# Tuning a minibinder against a DUF1905 domain

The binder covers an exposed strand at the N-terminus of a bacterial DUF1905 domain-containing protein, along with a neighbouring hydrophobic patch formed by a loop and a helix.

Target sequence: MKYSFISAIDKSENGGIIKIPFNVWEICKKEGDVPVKVKLGESVFVCNLIPEGNGVYSIPVSAETLKSFKVGEEYPITFRVTQSSAKESPYSTSNPIRKIDGIDVVIQPHDGLCGQSCVAMLAGITLEDAINVMHCGEWQATMDKIINALNYFGIDHSEEIIYTNGREGVTLPKCCVILEKMGRYSHYLVYFDGVGYDSNLGRIEHYDITKMKGYMEVYV

Starting binder, 63 residues: GLRPKTSIVTVYPEPDEQSNEVIVLLIVLLLDEKGRVVYRQLSESVFWVEGGKARLLSRRIMN

Every structure and every shift in affinity here is computed from modelled complexes, and none is measured. Each trial modifies the current lead, initially the starting binder, and is compared with it.

## Trial 1: L42I

Binder L42, on strand 3, only grazes target I27. With isoleucine, predicted affinity is essentially unchanged, so leucine stays. I42 makes no lasting contact, suggesting that branching matters little at this peripheral position.

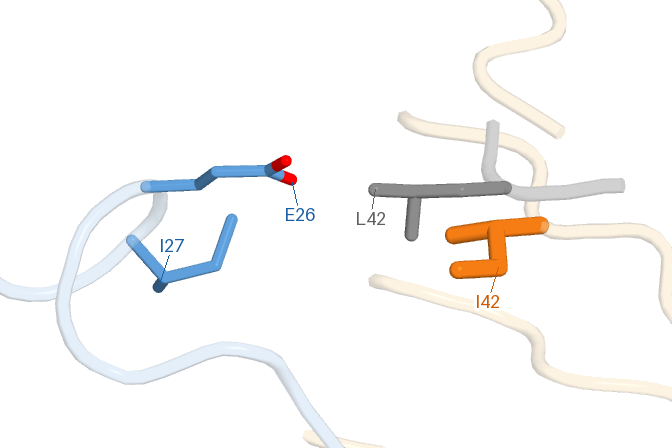
L42I beside target E26 and I27, with the old side chain gray, the new one orange and target residues blue. In every panel, a dashed line is a polar contact in that particular model; the description keeps to bonds found in a majority of the models.

## Trial 2: V11I + Y12D

On binder strand 1, V11 rests against target M1 and Y3, while Y12 contacts target S4 and forms a backbone hydrogen bond with K2. Predicted affinity rises, and this becomes the current lead.

I11 keeps the same partners. D12 retains the backbone bond and leans on K2 instead of S4, while binder E14 loses its K2 contact. Fuller hydrophobic packing or an acid near a lysine could help, but neither change is tested alone.

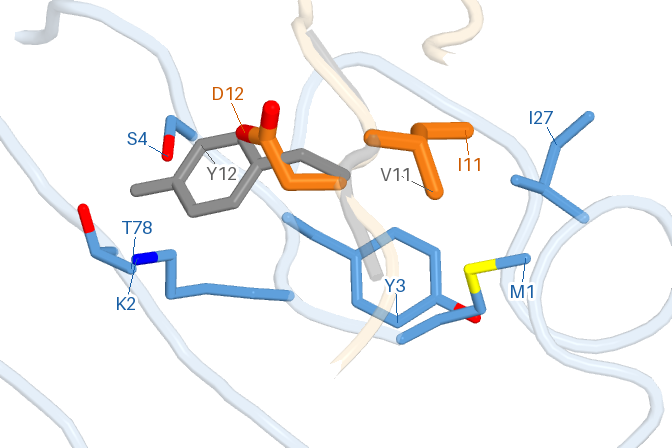
V11I + Y12D with target M1, K2, Y3 and S4.

## Trial 3: I27L + R40F

Binder I27, on strand 2, sits against target P21 and F22. R40, on strand 3, brushes both and target N23. The pair lowers predicted affinity and is dropped.

The binder shifts: L27 only skims P21, F40 has no stable contact, and binder D16 gains a hydrogen bond to the target M143 backbone. Poorer coverage of the hydrophobic patch is plausible, with either change responsible.

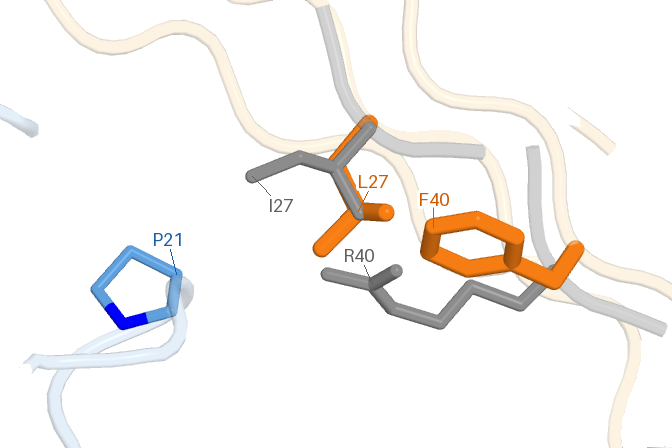
I27L + R40F near target P21, with the old binder laid onto the new pose.

## Trial 4: E17L + I27D

Binder loop residue E17 hydrogen-bonds to the backbone of target M1, and binder I27 covers P21 and F22. Predicted affinity falls sharply, so the current lead stands. The variant cannot be placed reliably. Leucine's side chain cannot hydrogen-bond, and aspartate suits a nonpolar patch poorly, so both are suspects.

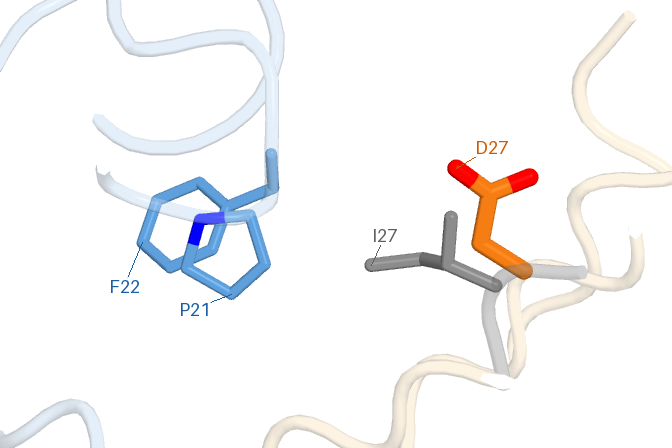
I27D with target P21 and F22.

## Trial 5: E17P

This time binder E17, with its bond to target M1, changes alone. The fall in predicted affinity is large, and glutamate stays. P17 has no persistent target contact. The missing hydrogen bond probably matters, though proline may also distort the loop.

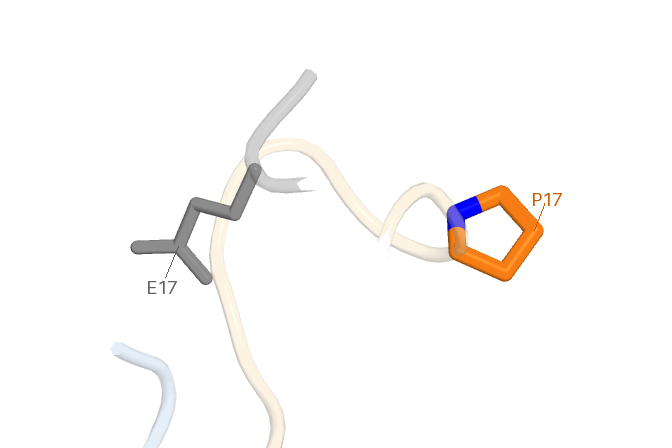
E17P, with the old binder laid onto the new pose.

## Trial 6: V9S + T10H

On binder strand 1, V9 contacts target F22, and T10 pairs backbone to backbone with target S4. Predicted affinity falls, and neither change is kept.

S9 still meets F22, and H10 keeps the backbone bond while adding packing against S4, but binder S7 loses target P21. Serine may be too polar a partner for F22, although histidine could contribute.

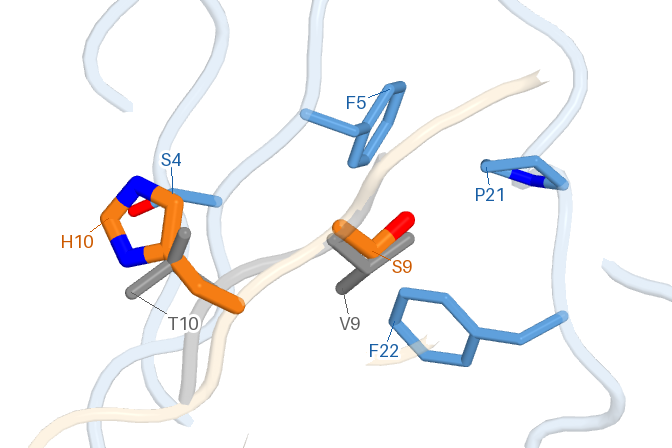
V9S + T10H among target S4, F5, P21 and F22.

## Trial 7: V9Y + E14D

Binder V9 lies against target F22, and loop residue E14 against target M1. A steep fall in predicted affinity rules the pair out. No trustworthy bound arrangement emerges, so crowding by the much larger tyrosine is only an inference.

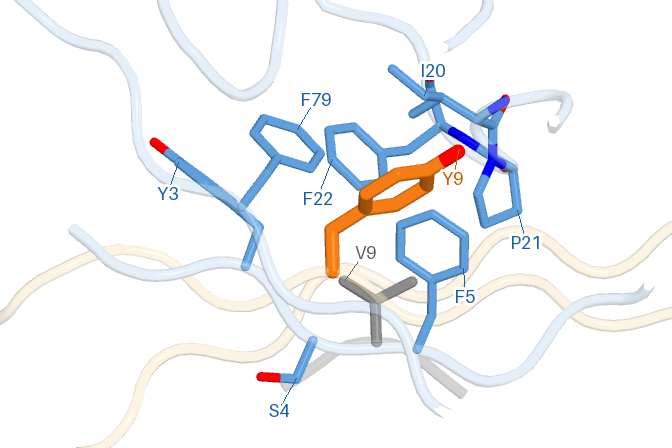
V9Y laid onto the earlier pose, near target Y3, F5, P21 and F22.

## Trial 8: V9H + E17V

These changes replace the binder valine touching target F22 and the glutamate bonded to target M1. Predicted affinity falls far below that of the current lead, which stays. The binding geometry is uncertain. Histidine is bulkier and more polar than V9, and V17 lacks a hydrogen-bonding side chain, so either could hurt.

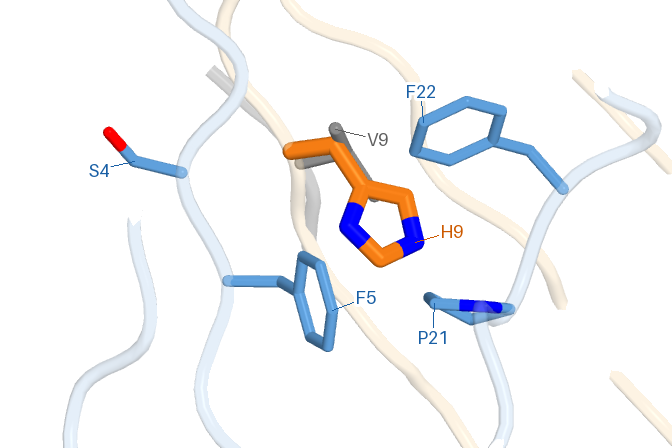
V9H laid onto the earlier pose, near target S4, F5, P21 and F22.

## Trial 9: E14D

Binder E14, resting on target M1, is now shortened alone. Predicted affinity holds about level, and the change is not adopted. D14 hydrogen-bonds to the M1 backbone and forms a salt bridge with target R80, perhaps offsetting lost packing. This points to V9Y as the main problem in trial 7.

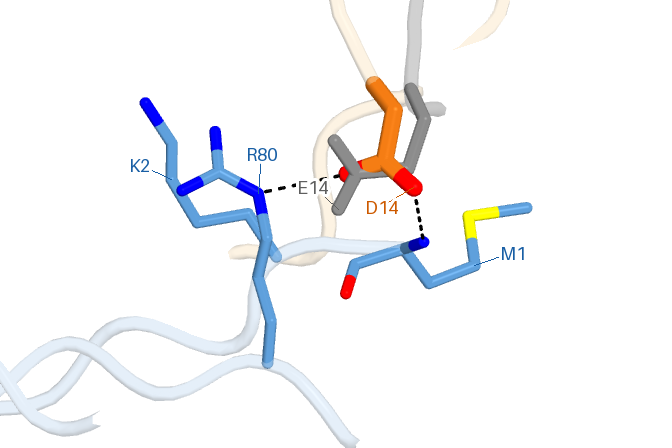
E14D with target M1, K2 and R80.

## Trial 10: S7Y

Binder S7, on strand 1, contacts target P21. Tyrosine raises predicted affinity and joins the current lead. Y7 also lies against P21, and binder K5 gains a salt bridge to target E74. Aromatic rings pack well against proline, which may explain the gain together with the new charge pair.

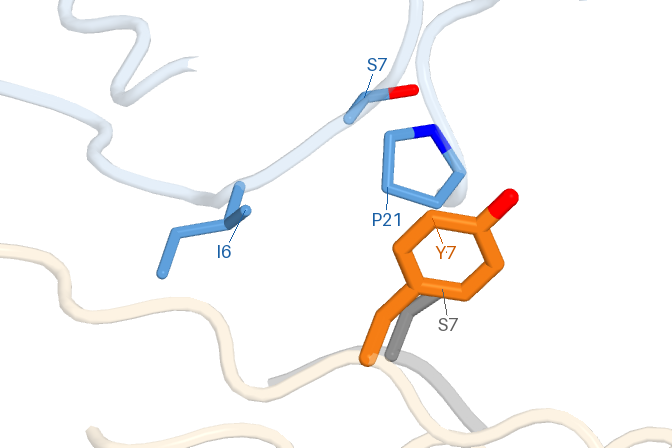
S7Y beside target I6, S7 and P21.

## Trial 11: L42Q

In the current lead, L42 makes no consistent target contact. Predicted affinity rises with glutamine, which is carried forward. Q42 only brushes target F22 and I27, so the contacts do not explain the gain. A polar group may suit this rim better than leucine or isoleucine.

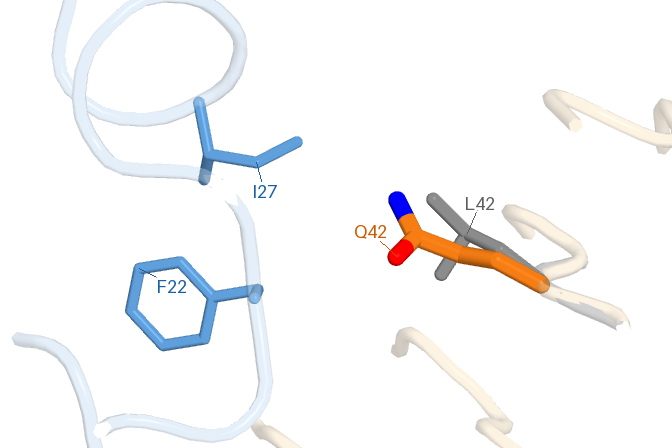
L42Q near target F22 and I27.

## Trial 12: I11L

Binder I11 nestles against target M1 and Y3. Leucine leaves predicted affinity about where it was, so isoleucine remains. L11 keeps both partners and also reaches target I27. Apparently either aliphatic shape serves, and an extra contact need not help.

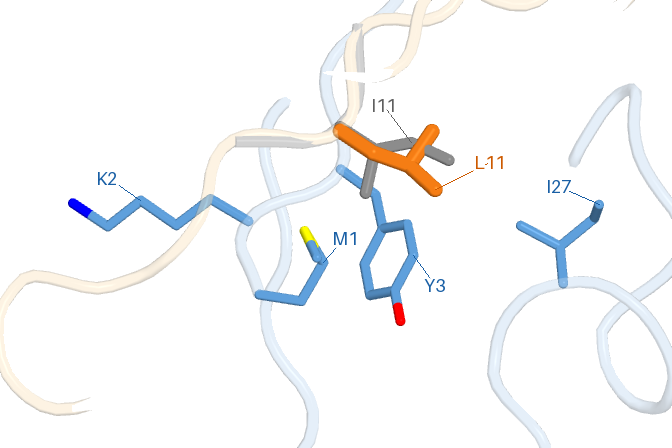
I11L with target M1, K2, Y3 and I27.

## Trial 13: I27F

Binder I27 spans target P21 and F22. With phenylalanine, predicted affinity falls heavily, and the change is discarded. F27 holds only F22, binder L25 loses its own F22 contact, and the salt bridge from binder K5 to target E74 disappears. The ring probably disturbs the surrounding fit, suggesting that shape matters here as well as hydrophobicity.

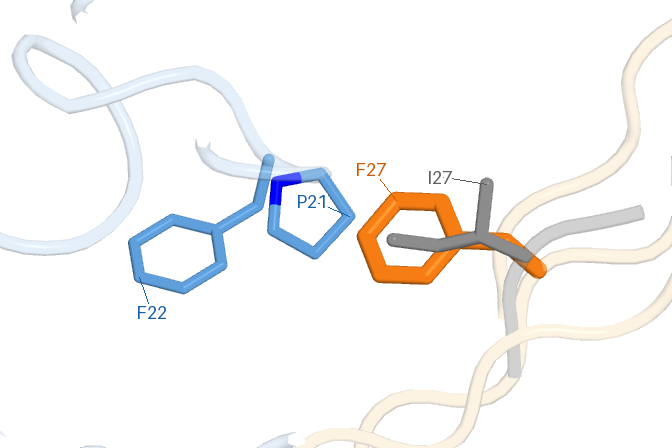
I27F with target P21 and F22.

## Trial 14: E17R + R40P

In the current lead, E17 and R40 hydrogen-bond to the target backbone at M1 and P21, respectively. The result is a large fall in predicted affinity, so both are retained. Neither replacement keeps a steady hold on the target. Charge reversal near the target's N-terminus and proline within a strand are both plausible causes.

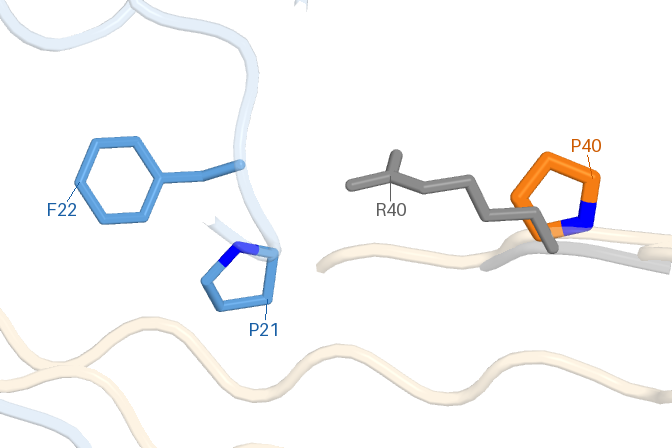
R40P near target P21 and F22.

## Trial 15: E14R

Binder E14 now touches target M1 and forms a salt bridge with R80. Reversing its charge makes no clear difference to predicted affinity, and glutamate stays. R14 merely grazes target K2, so the lost contacts seem to contribute little.

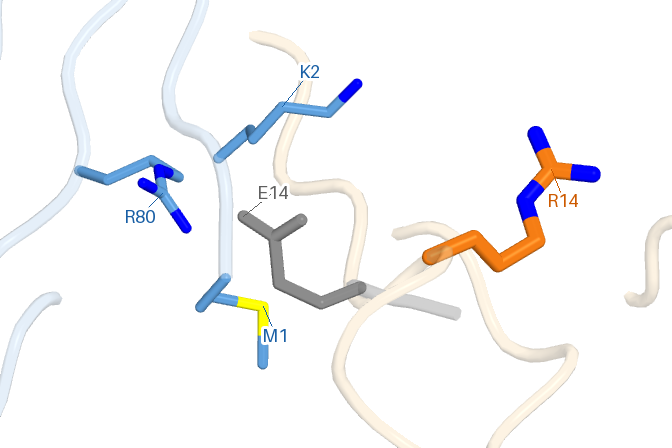
E14R with target M1, K2 and R80.

## The best design and what this target wants

The best design comes from trial 11 and carries S7Y + V11I + Y12D + L42Q. Its predicted affinity is far above the start's, and its interface is modelled with confidence.

Final sequence: GLRPKTYIVTIDPEPDEQSNEVIVLLIVLLLDEKGRVVYRQQSESVFWVEGGKARLLSRRIMN

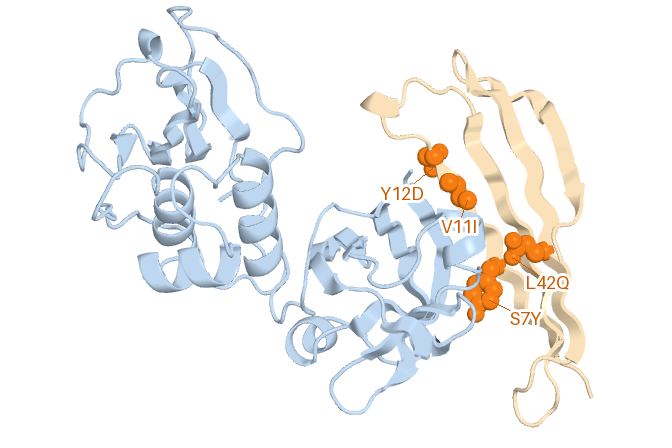
The final complex, with the target pale blue, the binder pale orange and side chains that differ from the start as orange spheres.

The predictions favor a binder strand whose positions 10 and 12 pair with the backbone of target S4 and K2. Along it, they favor tyrosine at 7 against target P21, compact valine at 9 against F22, and isoleucine or leucine at 11 against M1 and Y3. Aspartate at 12 is supported only alongside the change at 11.

Binder L25 and I27 cover the hydrophobic patch, while E17 and R40 bond to the target backbone, although L25 is never varied and R40 never alone. At the rim, glutamine is preferred at 42, and position 14 tolerates either charge. The predictions argue against bulky or polar residues at binder position 9, reshaping or charging position 27, and giving up the glutamate at 17.